The starting design is a nanobody set against a two-component system response regulator from Bacteroidota. All structures and binding changes described here are computed predictions, not experimental observations.

Target sequence: MEILVIDDKQSLSELVAQFLGQSYQVTTKENGLEALTWLQKGNLPDLIITDLEMPEMDGFVFIEKVKGSGLFSDIPIIVLSCRESSADRIKCLKLGAQDYMVKPFNPEELLIRVDKLIMQ

Starting nanobody: QVQLQESGGGLVQAGGSLRLSCAASGFTSSIPIMGWYRQAPGKEREFVAAIFSDGTIFYADSVKGRFTISRDNAKNTVYLQMNSLKPEDTAVYYCAALLREGGRDDEYWGQGTQVTVSS

Modelled complex:
Amino acid sequence: MEILVIDDKQSLSELVAQFLGQSYQVTTKENGLEALTWLQKGNLPDLIITDLEMPEMDGFVFIEKVKGSGLFSDIPIIVLSCRESSADRIKCLKLGAQDYMVKPFNPEELLIRVDKLIMQ
Amino acid sequence: QVQLQESGGGLVQAGGSLRLSCAASGFTSSIPIMGWYRQAPGKEREFVAAIFSDGTIFYADSVKGRFTISRDNAKNTVYLQMNSLKPEDTAVYYCAALLREGGRDDEYWGQGTQVTVSS
Repeated sequence: MEILVIDDKQSLSELVAQFLGQSYQVTTKENGLEALTWLQKGNLPDLIITDLEMPEMDGFVFIEKVKGSGLFSDIPIIVLSCRESSADRIKCLKLGAQDYMVKPFNPEELLIRVDKLIMQ
Repeated sequence: QVQLQESGGGLVQAGGSLRLSCAASGFTSSIPIMGWYRQAPGKEREFVAAIFSDGTIFYADSVKGRFTISRDNAKNTVYLQMNSLKPEDTAVYYCAALLREGGRDDEYWGQGTQVTVSS
């Protein structure tokens, strides 16, 4: 089972990769463009965790492109973001994200949410 | 102005111990995550250990049982006790703080402290 983590903050992405890496294979990317390129090369993760504020391609655009794709639209997406507003949460859910978590997060809660979506 | 200052690095023989400290200043709120990362010559920076403000701790597999991270939340200071040091632990050790200020994720790094483990 493989997870794609997209976050431009290296400290956070490496921490998440270490924590989830105890149970999953984890690939990290620094922005939506690198993540989309990786997907387009034929890499299909079982779940994506994405930030919203990233350079090159932000998380809103990334979610829209993945969920609009016939090949990638079934991959579940968790948003992990510092944005707390109901409007941002609703926007991500309408774009097709399956879950939304606000930073700072609890790693055990993140794992529970990941497990639920991967095991569906 | 946000600053992280590492100290405690140096030269030590294999099997020895060092204790690193990282003091954080200039923050207006508590820091939810502090940690240690290291970069050996010619390699990418790698995760070593992290501690959350609630005391939750994670270690890289390569250091489990040898390194201990601890934190003084009142002083925003994190420590790394490194025991049973190996030549493979030779690297620049960086302190990092990940916090939310002004509704944004902010990542701060120290300048690093050299740890050299001789055989």

Numbering is sequential along each chain rather than by an antibody scheme, and residues belong to the binder unless marked as the target's. Framework residues Y37, F47 and W109 lie along the target helix bearing Q10, S11, E14, L15 and Q18. In CDR1, P32 rests on target P104, while F52 and F58 of CDR2 cover target L15, F19 and P107. CDR3 sets L98 on target L12, R100 by target E84, D105 by target K103, and E107 at the start of the helix.

Each trial modifies the template, meaning the best design so far.

## Trial 1: R100N/D106P

The predicted verdict on R100N/D106P is stabilizing for binding, and the pair enters the template. R100 gives up a salt bridge to target E84 and a hydrogen bond to the target K103 backbone, while position 106 only grazes target K9 before and after. Among other shifts, D105 gains a salt bridge to target K9. Proline may stiffen CDR3 helpfully, but this trial alone cannot separate the swaps.

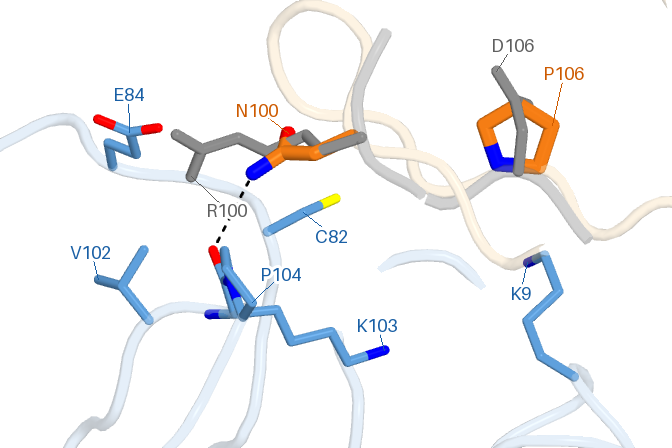
R100N/D106P near target K9, E84 and K103, with old side chains gray, new ones orange and target residues blue. Dashes in these pictures mark polar contacts in a single prediction; the text counts only contacts that most of the models share.

## Trial 2: F58Y/D105G

With F58Y/D105G, predicted binding goes down sharply, and the template stays. F58 lies against target Q18, F19 and Q22, and D105 pairs with target K9 and K103. The variant cannot be placed reliably, so its contacts are unknown. Losing the carboxylate is a plausible cause, though the added hydroxyl may contribute.

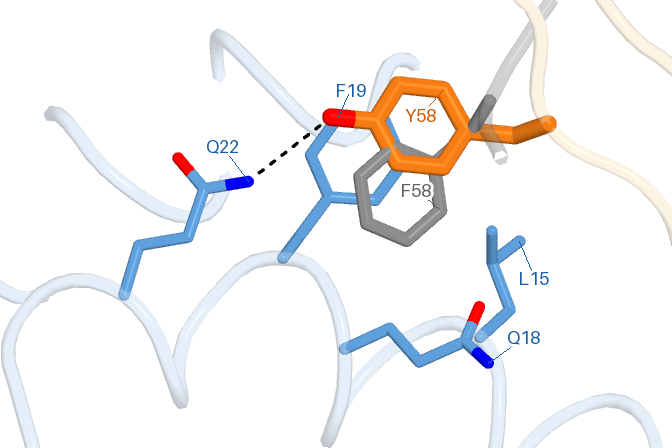
F58Y beside target L15, Q18, F19 and Q22.

## Trial 3: F52R

Due to F52R, the modelled interaction is severely undermined. F52 occupies a hydrophobic patch of target L15, F105 and P107. Arginine yields no dependable pose, probably because it brings a charge onto a surface suited to a nonpolar ring.

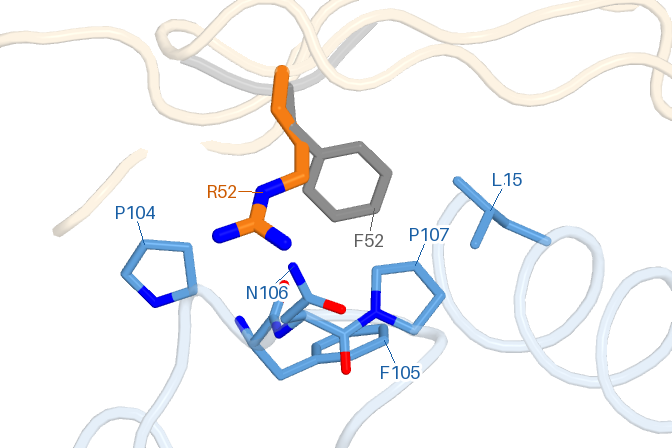
F52R laid onto the template's pose, near target L15, F105 and P107.

## Trial 4: E107Y

According to the prediction, E107Y makes the binder much worse at holding the target. E107 hydrogen-bonds to target S11 and the backbone of target Q10 and S11. A helix's first turn exposes amide groups that welcome a carboxylate. Tyrosine presumably cannot supply this cap, and the pose becomes uncertain.

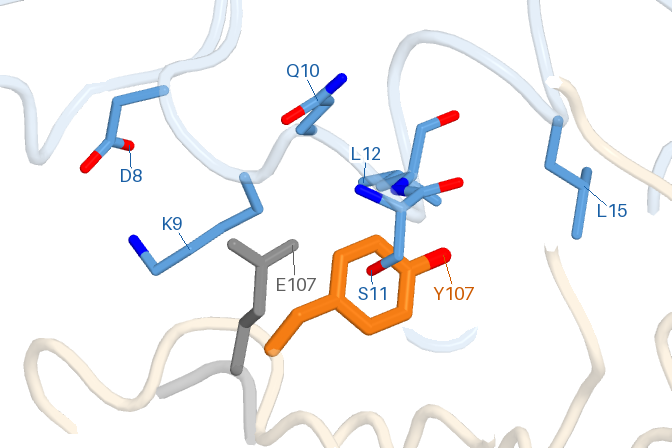
E107Y overlaid on the template's pose, by target K9, Q10 and S11.

## Trial 5: A96V/D105Y

Computed affinity following A96V/D105Y turns out far lower. A96 only brushes target S11, whereas D105 bridges two target lysines. With no trustworthy pose to inspect, lost charge pairing is the likelier explanation, but crowding by valine remains possible.

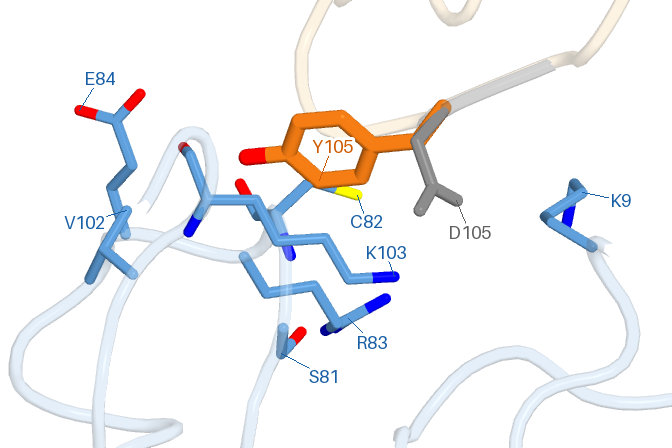
D105Y laid onto the template's pose, near target K9, C82 and K103.

## Trial 6: F58S/L98E

For F58S/L98E, the predicted verdict is strongly destabilizing for binding. The nanobody shifts to a different pose. Position 58 leaves target Q18, F19 and Q22 for target S11, E14 and L15. Position 98 trades packing against target K9 and L12 for a salt bridge to that lysine and a hydrogen bond to target S11. The new polar contacts apparently fail to repay the lost nonpolar packing.

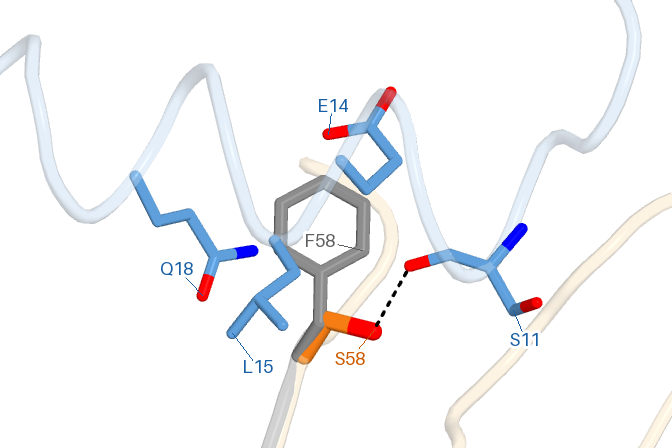
F58S with the old binder laid onto the new pose, near target S11, E14 and L15.

## Trial 7: D105E

With D105E, predicted binding goes down. Glutamate keeps the salt bridge to target K103 but loses the one to target K9, making a backbone hydrogen bond there instead. The target's acidic D7 and D51 remain close. Among these mixed charges, the shorter aspartate seems better placed to engage both lysines.

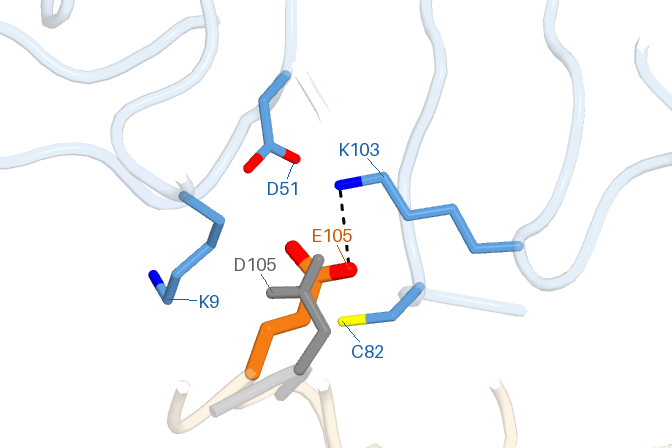
D105E among target K9, D51, C82 and K103.

## Trial 8: I33H/R104Y

Due to I33H/R104Y, the computed interaction is badly undermined. I33 has only glancing contact with target L12 and L15, as does R104 with target C82, and the variant finds no convincing placement. These light contacts do not explain the loss.

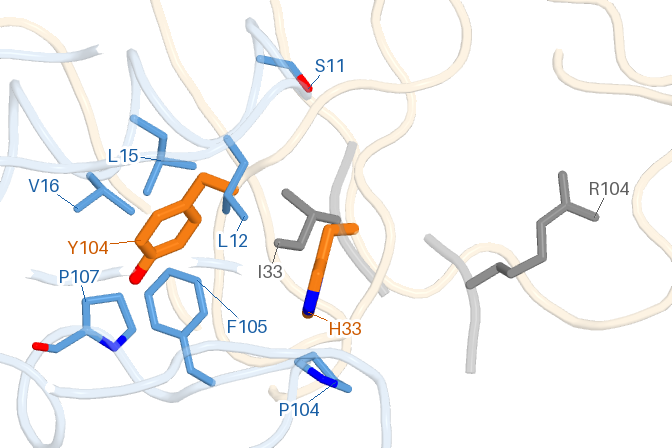
I33H/R104Y overlaid on the template's pose, with target L12, L15 and P104.

## Trial 9: P32M/E107Y

P32M/E107Y is predicted to make the binder far worse at holding the target. The pair alters the residue on target P104 and removes the helix cap, leaving the pose unresolved. E107Y is very damaging alone, so little can be concluded about methionine.

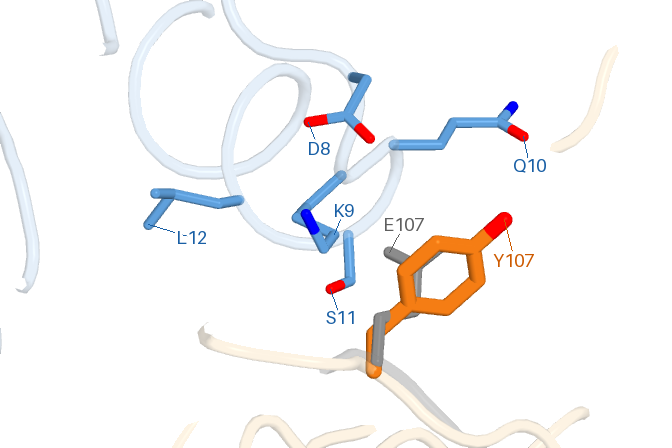
E107Y laid onto the template's pose, beside target K9, Q10, S11 and L12.

## Trial 10: L98W

Expected affinity following L98W turns out much lower. L98 nestles against target K9 and L12. Tryptophan is also hydrophobic but may be too bulky for this space, and no reliable pose emerges.

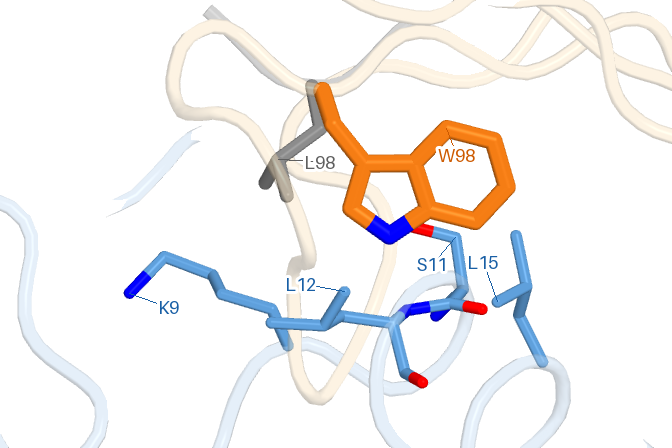
L98W overlaid on the template's pose, near target K9, L12 and L15.

## Trial 11: F58M/L98Y

The computed verdict on F58M/L98Y is heavily destabilizing for binding. A flexible chain replaces the ring on target Q18 and F19, while a ring replaces the leucine by target L12. Either could spoil the fit, and the placement is too uncertain to tell.

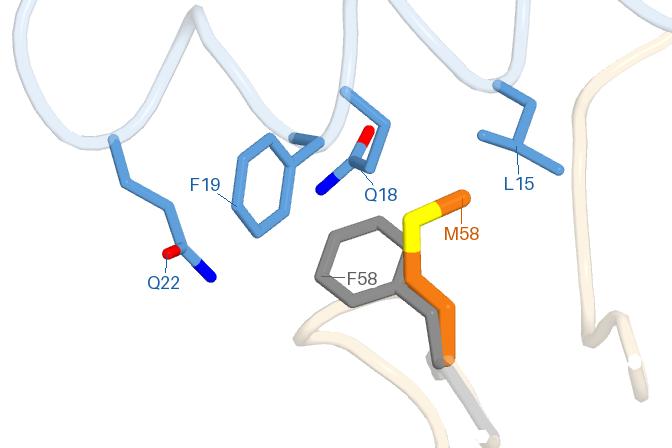
F58M laid onto the template's pose, by target Q18, F19 and Q22.

## Trial 12: F58M/E107H

With F58M/E107H, modelled binding drops steeply. Histidine lacks the negative charge that suits the backbone of target Q10 and S11, and methionine removes the aromatic contact with target F19. No credible pose results, and both swaps may share the blame.

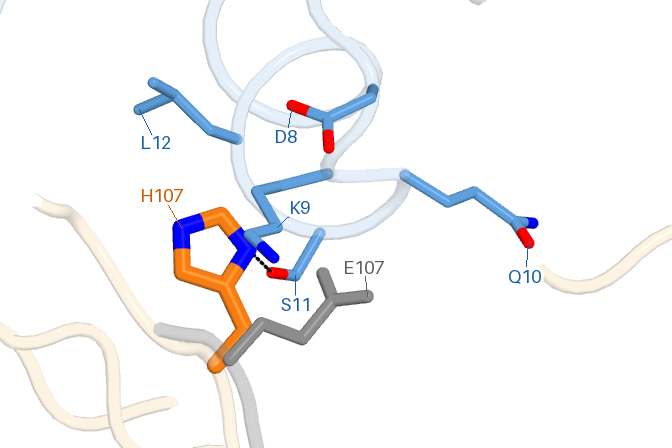
E107H beside target K9, Q10 and S11.

## Trial 13: L98A

Due to L98A, the predicted interaction is greatly weakened. Alanine probably leaves a gap where leucine meets target K9 and L12, though the pose is unsettled. Together with L98W, this suggests a space that needs a medium-sized side chain.

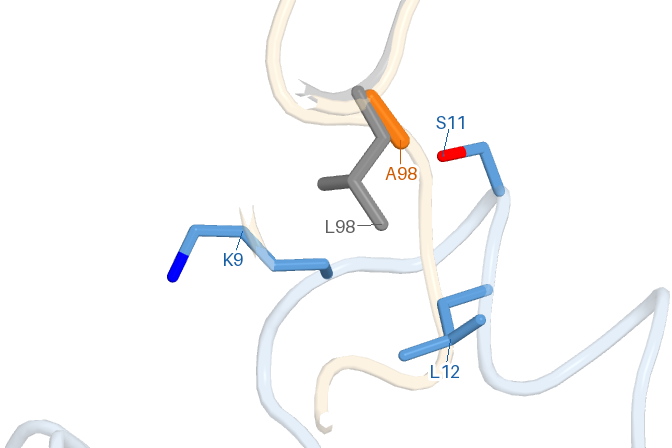
L98A overlaid on the template's pose, near target K9, S11 and L12.

## Trial 14: N100R

According to the prediction, N100R makes the binder better at holding the target, and it joins the template. Asparagine hardly reaches the target, whereas arginine restores the salt bridge to target E84 and hydrogen-bonds to the backbone of target C82 and K103. Its length and charge appear well matched to these loops. The template now differs from the start only by D106P, which points to proline as the helpful swap in trial 1.

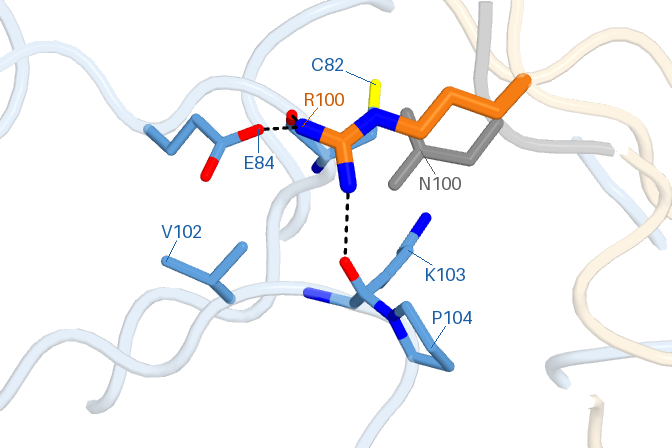
N100R near target C82, E84 and K103.

## Trial 15: F52S/E107D

Predicted affinity following F52S/E107D turns out far lower. Serine removes the ring covering target L15, F105 and P107, and aspartate may be too short to cap the target helix. The variant has no well-defined pose, and neither swap is tested alone.

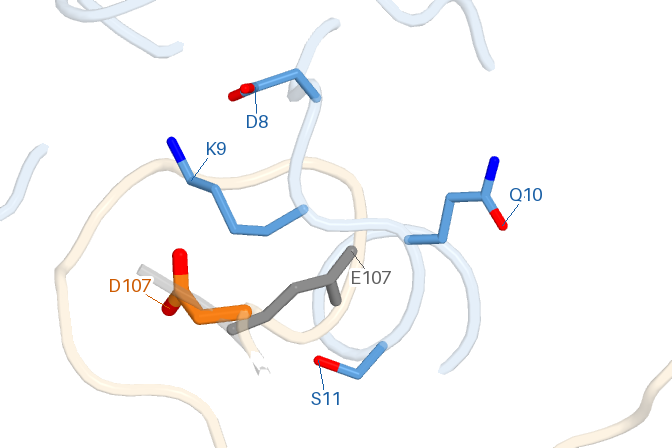
E107D laid onto the template's pose, by target K9, Q10 and S11.

## Trial 16: G102I

For G102I, the modelled verdict is strongly destabilizing for binding. G102 skims target C82, isoleucine makes no lasting target contact, and D105 gains packing against target K103. The contacts do not account for the loss. Perhaps CDR3 needs a backbone shape that glycine adopts easily and isoleucine resists.

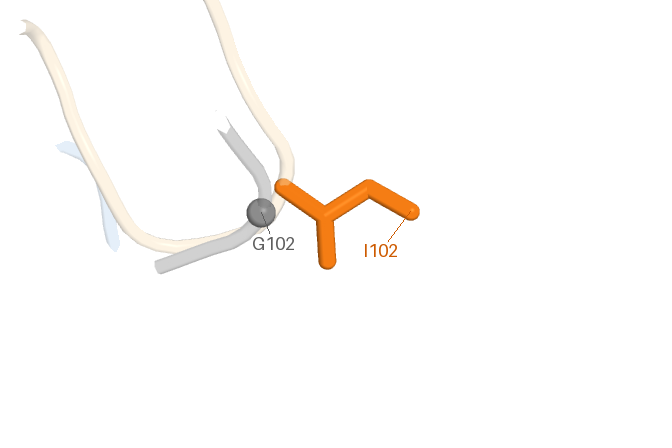
G102I, with no target residue close enough to be drawn.

## Trial 17: P32L/L99V

With P32L/L99V, predicted binding goes up, and both swaps enter the template. L32 rests on target P104 as proline did, position 99 has no persistent target contact either way, and L98 loses its packing against target L12. A subtle change in loop fit is possible, but the contacts neither explain the gain nor assign it to one swap.

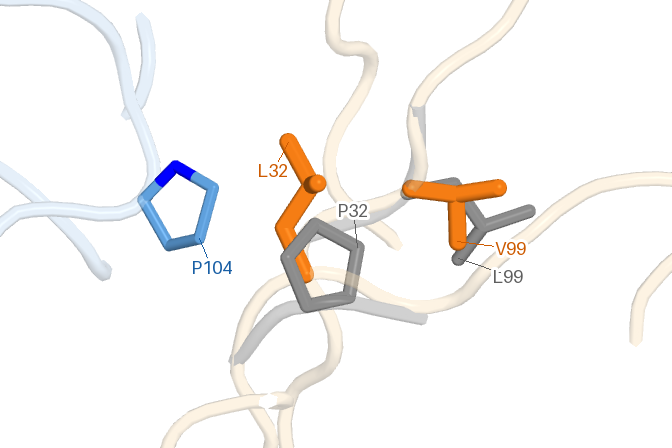
P32L/L99V with target P104.

## Trial 18: A96L/R104W

Due to A96L/R104W, the computed interaction is severely undermined, and the template stays. A96 and R104 only graze target S11 and C82, respectively. Bulkier replacements might crowd the interface or distort CDR3, but without a dependable pose this is conjecture.

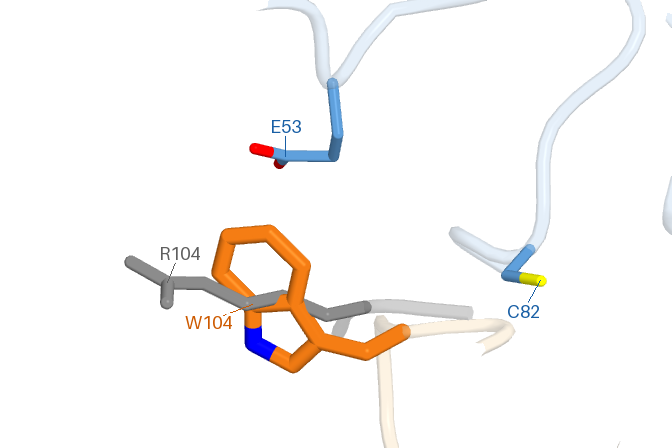
R104W near target E53 and C82.

## The resulting design

The best design carries P32L/L99V/D106P and is predicted to bind far better than the start, with a confidently modelled interface.

Its sequence: QVQLQESGGGLVQAGGSLRLSCAASGFTSSILIMGWYRQAPGKEREFVAAIFSDGTIFYADSVKGRFTISRDNAKNTVYLQMNSLKPEDTAVYYCAALVREGGRDPEYWGQGTQVTVSS

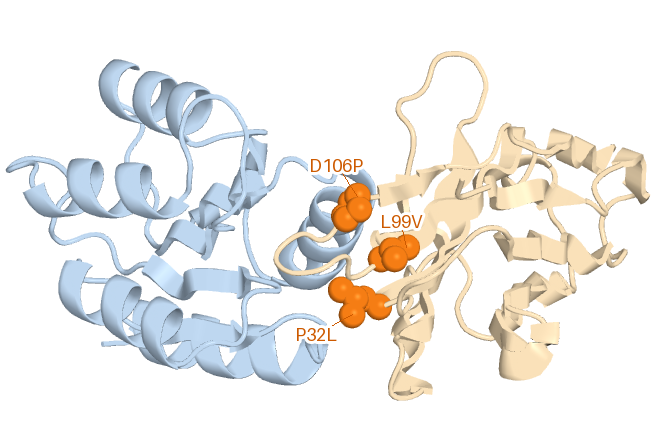
The whole final complex, with the target pale blue, the binder pale orange and side chains that differ from the start as orange spheres.

The predictions favor a hydrophobic patch supported by precisely placed charges. Phenylalanine at 52 covers target L15, F105 and P107, and a medium-sized leucine at 98 fits beside target K9. Phenylalanine at 58 lies on target L15, Q18 and F19, though the evidence for it comes only from paired swaps. The favored charges are arginine at 100 for target E84 and nearby backbone, aspartate at 105 between target K9 and K103, and glutamate at 107 to cap the target helix. Framework residues Y37, R45, F47, A60, D61 and W109 also line that helix but are untested.

In the loops, the predictions favor proline at 106, glycine at 102, and L32 together with V99. They argue against a positive charge at 52, a much larger or smaller residue at 98, lengthening or removing the acid at 105, and an aromatic ring at 107. Even lightly contacting positions, such as 33, 96 and 104, should not be assumed free to change.